# Mutations in a minibinder against the antitoxin HipB

The target was HipB, a bacterial antitoxin and helix-turn-helix transcriptional regulator.

Target sequence: MRLHADTPQQLAAVLRGRRLSAELTQREAGSKVGLLQKTVSSLETDPSGSSIASLYKLLSALQLRLVLEPNEAPADDPQSPEW

Starting minibinder, 94 residues: SAAAVDAAAKKVVAKMKETPNSAEVLDFMDNIVSENDIDPEAVYARIKKLVRGSPRLSERLSRMKPRIMDMAREFARDRARDRDRDRDRDRDHD

The site on HipB comprised Arg16, Arg19, Leu20, Gln26, Arg27, Glu28 and Gln37 in helices, and Glu23, Leu24, Thr25 and Leu36 in loops. The binder faced it with its second and fourth helices and the loop residue Asn21. All structures and effects on binding described here are a model's computed estimates, and none was measured.

Each variant was compared with the parent sequence, meaning the best design up to that point.

## Glutamate in place of Asp78

Glutamate in place of Asp78, on the binder's fourth helix, was predicted to strengthen binding. Both acids formed a salt bridge with HipB's Arg27. Glutamate is one carbon longer and generally better suited to a helix, so it may have reached the arginine more comfortably. This variant became the parent sequence.

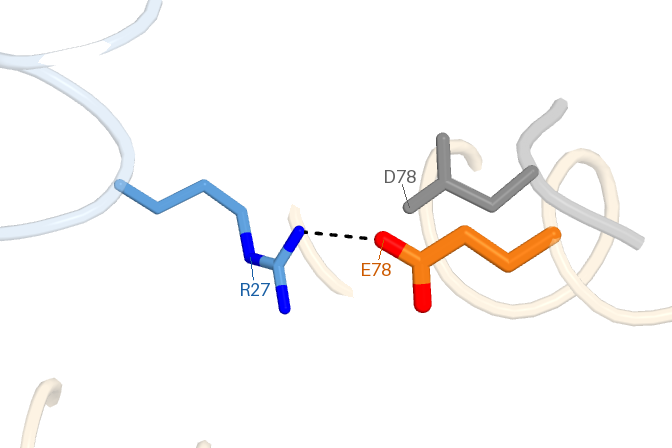
Glutamate in place of Asp78 beside Arg27, with the old side chain gray, the new one orange and target residues blue, as in all the close-ups. Each close-up shows one of several predicted models, with close polar atoms joined by dashes; the text counts only contacts that most of the models share.

## Alanine, aspartate and asparagine in place of Val33, Ser34 and Phe75

Alanine in place of Val33, aspartate in place of Ser34 and asparagine in place of Phe75 were together predicted to be advantageous. Ser34, on the second helix with Val33, had only brushed the target's Arg27, and none of the new residues held a steady contact with HipB. The contacts therefore did not explain the gain, and no single mutation could be credited. All three were carried forward.

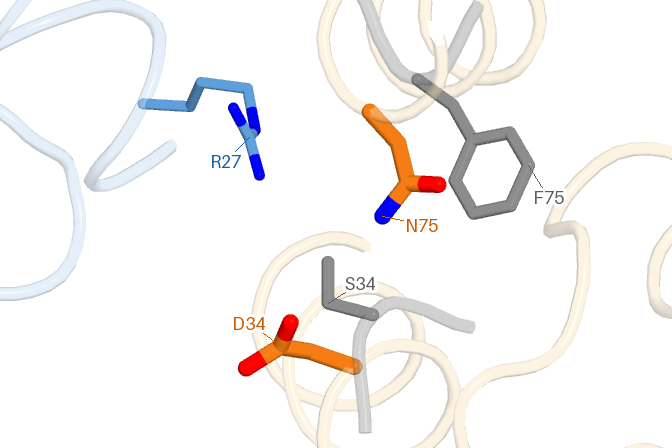
Aspartate in place of Ser34 and asparagine in place of Phe75, shown with the target's Arg27.

## Isoleucine in place of Leu26

With isoleucine in place of Leu26, on the second helix, predicted binding grew stronger. Both side chains rested against HipB's Thr25, and the binder's Met71 now also lay against the target's Arg27. Isoleucine branches closer to the backbone, which may have let the two helices settle more snugly on the site. It joined the parent sequence.

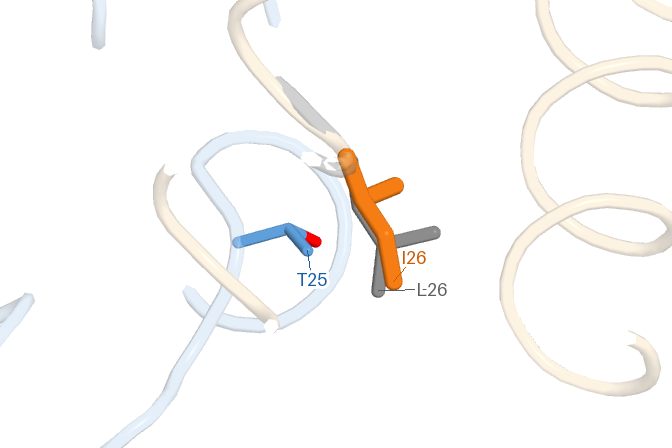
Isoleucine in place of Leu26, next to the target's Thr25.

## Asparagine in place of Glu24

Asparagine in place of Glu24, on the second helix, was predicted to weaken binding. Contact with HipB's Leu20 survived, but the salt bridge to its Arg16 became a hydrogen bond. A shorter, neutral side chain was probably a poorer partner for the positive arginine, and Glu24 stayed.

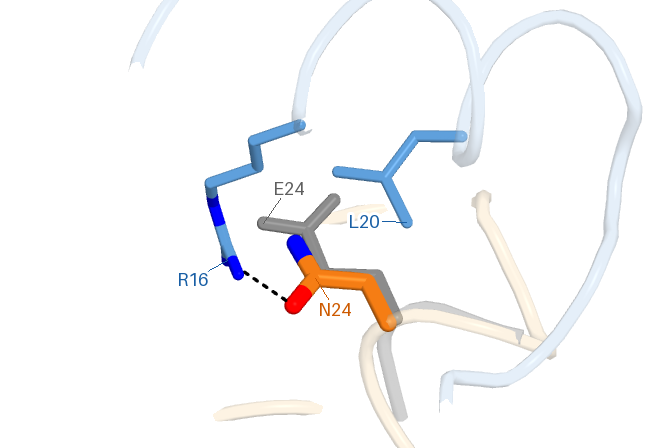
Asparagine in place of Glu24, with the target's Arg16 and Leu20.

## Tyrosine in place of Glu78

Tyrosine in place of Glu78 was predicted to be very damaging. The ring lay against the target's Leu36, while the salt bridge to Arg27 disappeared. The new nonpolar contact apparently could not make up for the lost charge pair, so the glutamate was retained.

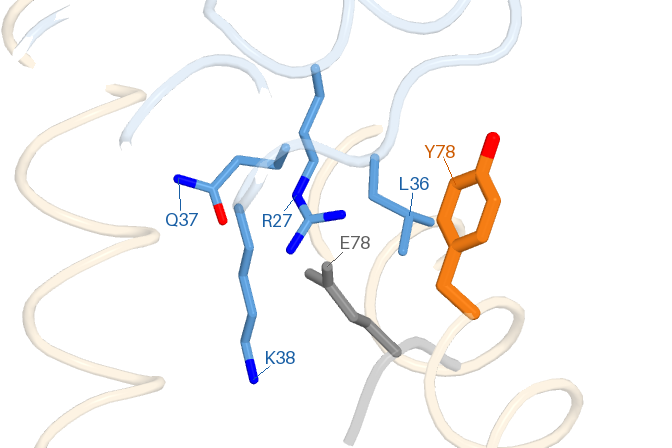
Tyrosine in place of Glu78, with the target's Arg27, Leu36, Gln37 and Lys38.

## Phenylalanine in place of Arg67

Predicted binding weakened sharply with phenylalanine in place of Arg67, on the fourth helix. The arginine had formed a salt bridge with HipB's Glu28 and a hydrogen bond to the backbone of Glu23. Phenylalanine can do neither, and it only grazed Glu28.

Elsewhere, the binder's Asn21 gained packing against the target's Leu20, and its Asp34 paired with the target's Lys38. These additions evidently did not compensate, and Arg67 was kept.

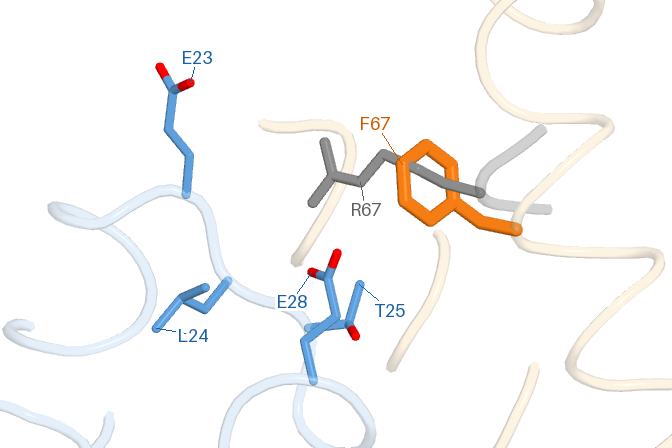
Phenylalanine in place of Arg67, with the target's Glu23, Leu24, Thr25 and Glu28.

## Aspartate in place of Asn21

Aspartate in place of Asn21, in the loop before the second helix, was predicted to weaken binding greatly. In the parent sequence, the asparagine hydrogen-bonded to the backbone of HipB's Leu20. Aspartate hardly reached that residue, and the binder's Ala23 lost its hold on the target's Glu23 and Leu24.

Aspartate has nearly the same shape but lacks the amide hydrogens that can bond to a backbone carbonyl, and nearby Glu23 may also have repelled it. The mutation was dropped.

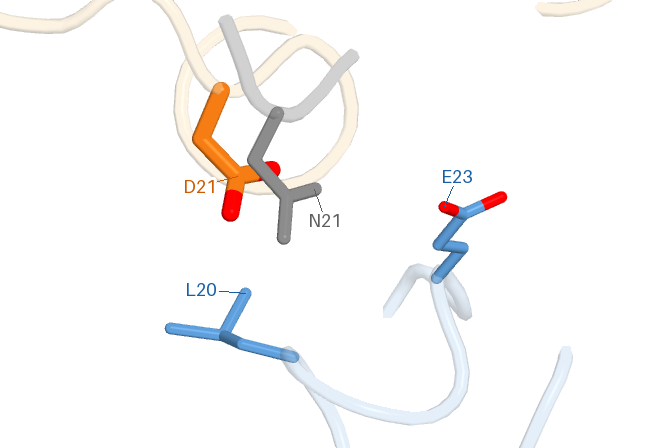
Aspartate in place of Asn21, near the target's Leu20 and Glu23.

## Arginine in place of Glu78

Arginine in place of Glu78 was predicted to do severe damage to binding. The salt bridge with HipB's Arg27 was gone, and the new side chain found no lasting contact with the target. Reversing the charge removed an attraction and may have added repulsion. The parent sequence was unchanged.

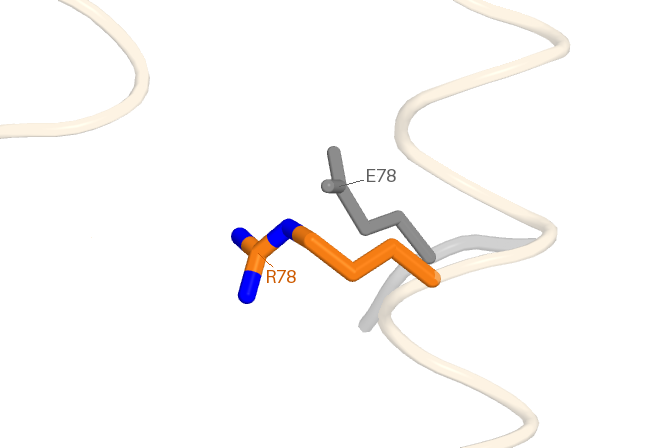
Arginine in place of Glu78, with the old binder laid onto the new pose and no target residue near enough to draw.

## Serine in place of Asn21

The model predicted weaker binding with serine in place of Asn21. The hydrogen bond to the backbone of the target's Leu20 gave way to a marginal contact. Serine can donate a hydrogen bond but was probably too short here. Its penalty was smaller than aspartate's, perhaps because it brought no negative charge. Asn21 remained.

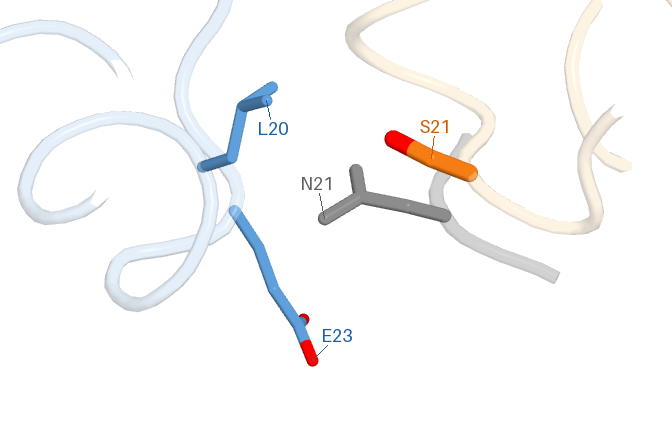
Serine in place of Asn21, near the target's Leu20 and Glu23.

## Valine, methionine and tryptophan in place of Asn21, Glu24 and Glu74

Valine in place of Asn21, methionine in place of Glu24 and tryptophan in place of Glu74 were jointly predicted to be highly damaging. Valine lost the hydrogen bond to HipB's Leu20 backbone, and methionine still met Leu20 but gave up the salt bridge to Arg16. On the fourth helix, tryptophan kept the glutamate's contact with the target's Arg27 and added Ser31, while the binder's Met71 came away from Arg27.

The lost polar bonds were plausible causes, given the earlier single mutations at 21 and 24, but tryptophan's share could not be separated. None of the three was kept.

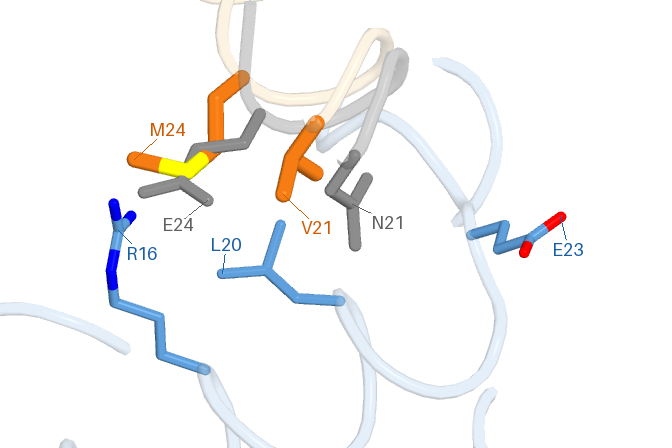
Methionine in place of Glu24 and valine in place of Asn21, with the target's Arg16, Leu20 and Glu23.

## Tyrosine in place of Asp27

Tyrosine in place of Asp27, on the second helix, was predicted to weaken binding drastically. The aspartate had formed a salt bridge with HipB's Arg19, nestled against Thr25 and Gln26, and hydrogen-bonded to the Gln26 backbone. The variant could not be placed reliably on the target, so its contacts were unknown. A bulky, neutral ring presumably did not suit this polar spot, and it was rejected.

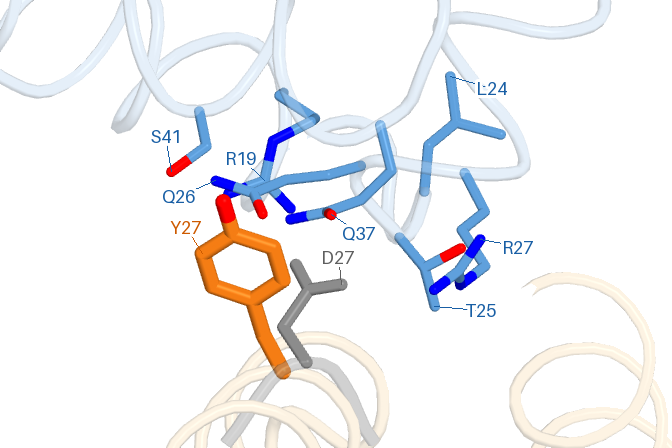
Tyrosine in place of Asp27, laid onto the earlier design's pose near the target's Arg19, Thr25, Gln26 and Arg27.

## Isoleucine in place of Glu78

A large loss of binding was predicted for isoleucine in place of Glu78. It made only glancing contact with HipB's Arg27, where the glutamate had formed a salt bridge. With aromatic, basic and aliphatic replacements all faring badly, negative charge seemed to be what this position needed. Glu78 stayed.

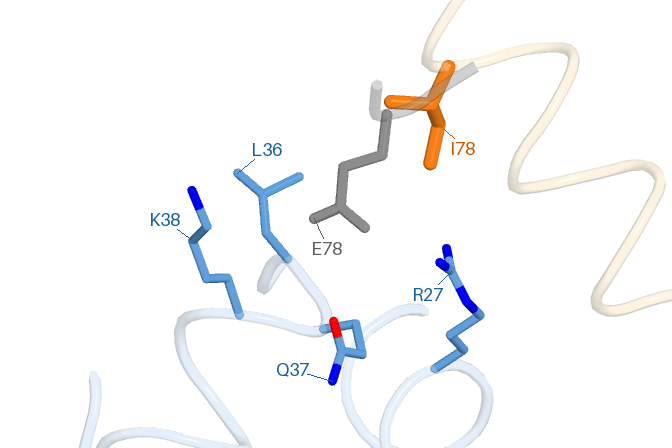
Isoleucine in place of Glu78, with the target's Arg27, Leu36, Gln37 and Lys38.

## Arginine in place of Asn75

Arginine in place of Asn75, on the fourth helix, was predicted to be tolerated, leaving binding about the same. The asparagine lay at the fringe of the target's Arg27, and the arginine brought a second positive charge close to it. Any repulsion apparently cost little, perhaps because there was no salt bridge to lose here. With no gain, the parent sequence kept Asn75.

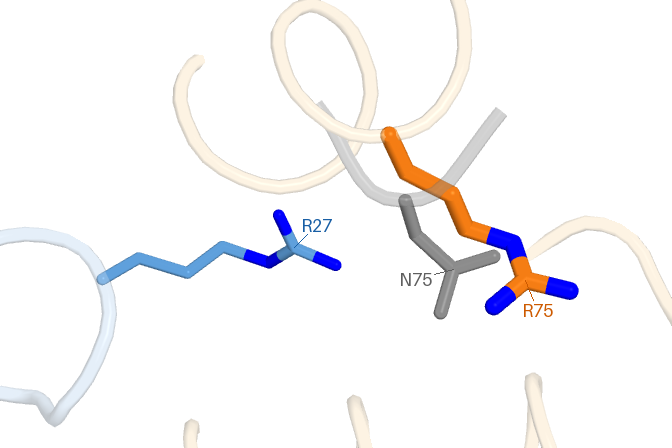
Arginine in place of Asn75, near the target's Arg27.

## Leucine in place of Asp27

Leucine in place of Asp27 was predicted to be severely damaging. As with tyrosine, the model found no dependable arrangement for the complex. Leucine is much closer to aspartate in size, so bulk alone was an unlikely explanation. Neither replacement could supply the carboxylate that engaged HipB's Arg19 and the Gln26 backbone. Asp27 was retained.

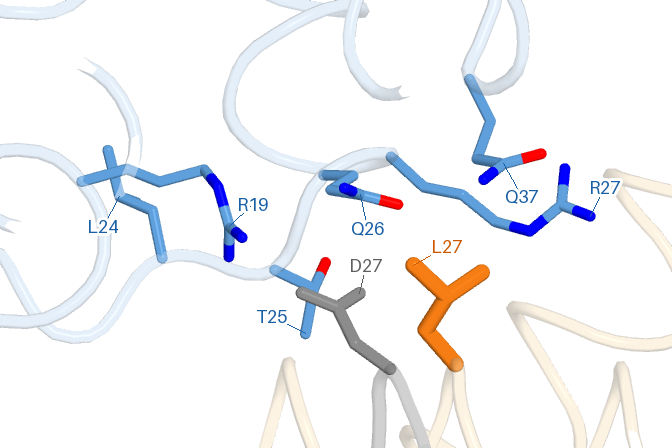
Leucine in place of Asp27, laid onto the earlier design's pose near the target's Arg19, Thr25, Gln26 and Arg27.

## Serine in place of Ile26

With serine in place of Ile26, binding was predicted to be far weaker. The small polar side chain scarcely met HipB's Thr25. The binder's Arg67 picked up a contact with that threonine, but its Glu78 lost the salt bridge to the target's Arg27. This suggested that nonpolar bulk at position 26 helped to align other parts of the interface. The isoleucine stayed.

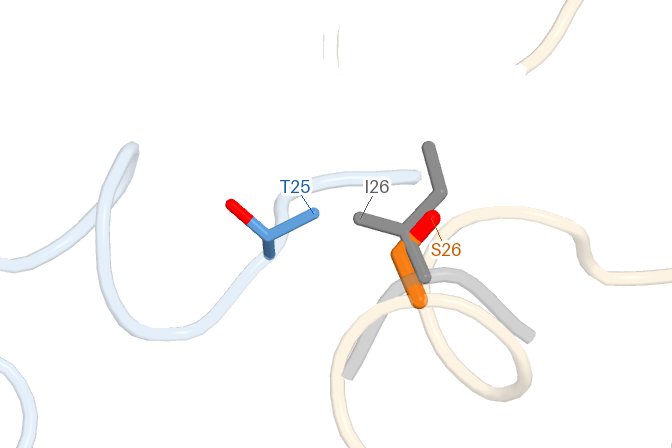
Serine in place of Ile26, next to the target's Thr25.

## Leucine in place of Ile26, Met71 and Glu74

Leucine in place of each of Ile26, Met71 and Glu74 was predicted to weaken binding substantially. Leu26 still met HipB's Thr25. Leu71 and Leu74 kept their predecessors' contacts with the target's Arg27 and added Thr25 and Ser31, respectively. The binder shifted, bringing its Asn75 against Arg27 and its Glu78 against Leu36. At the other end, its Asn21 lost the hydrogen bond to the target's Leu20, and its Ala23 left Thr25.

The extra packing may have come at the expense of a better overall fit. The combination also undid the favorable mutation at 26 and removed an acid near Arg27, so no one change could be blamed. It was discarded.

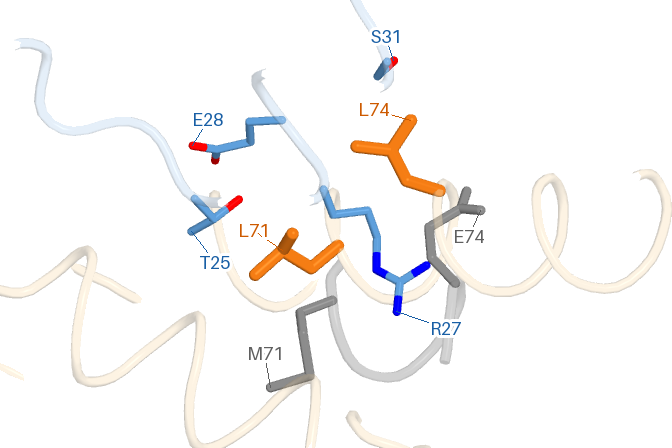
Leucine in place of Glu74 and Met71, with the target's Thr25, Arg27, Glu28 and Ser31.

## Valine, glutamine and methionine in place of Ile26, Lys48 and Ser58

Valine in place of Ile26, glutamine in place of Lys48 and methionine in place of Ser58 were together predicted to weaken binding. Valine maintained contact with HipB's Thr25. Positions 48 and 58, on the third and fourth helices, had no steady target contact before or after. The smaller valine may have filled the space less well, but the contacts did not settle the cause. The parent sequence stood.

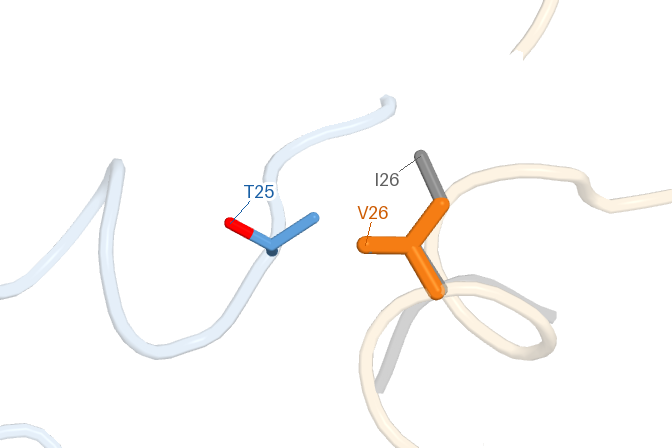
Valine in place of Ile26, next to the target's Thr25.

## The final design

The best design was the variant that introduced Ile26, which also carried Ala33, Asp34, Asn75 and Glu78. It was predicted to bind far better than the starting design, and its interface was modelled with confidence.

Final sequence: SAAAVDAAAKKVVAKMKETPNSAEVIDFMDNIADENDIDPEAVYARIKKLVRGSPRLSERLSRMKPRIMDMARENARERARDRDRDRDRDRDHD

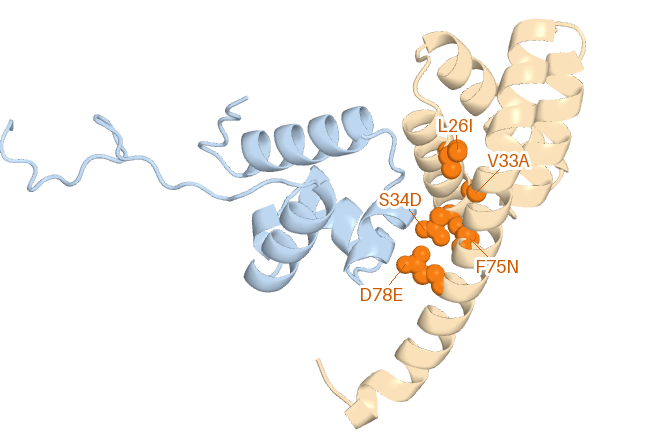
The whole final complex, with the target pale blue, the binder pale orange and the side chains that differ from the start as orange spheres.

## What HipB wants from a binder

The predictions favored acids facing HipB's arginines: the binder's Glu24 for Arg16, Asp27 for Arg19 and the Gln26 backbone, and Glu78, in preference to aspartate, for Arg27. The binder's Asp30 also paired with Arg27 but was never varied. Opposite the target's Glu28 and the Glu23 backbone, the predictions favored keeping Arg67, and beside the Leu20 backbone they favored the neutral amide of Asn21.

Among these polar contacts, the preferred side chain against the target's Thr25 was the nonpolar, branched Ile26. The binder's Ala23, Met71 and Glu74 added packing, though none was mutated alone. Position 75 accepted either asparagine or arginine.

The changes to avoid were those that traded a salt bridge or backbone hydrogen bond for hydrophobic contact, put an acid at 21 or a base at 78, or shrank position 26 to a small polar residue.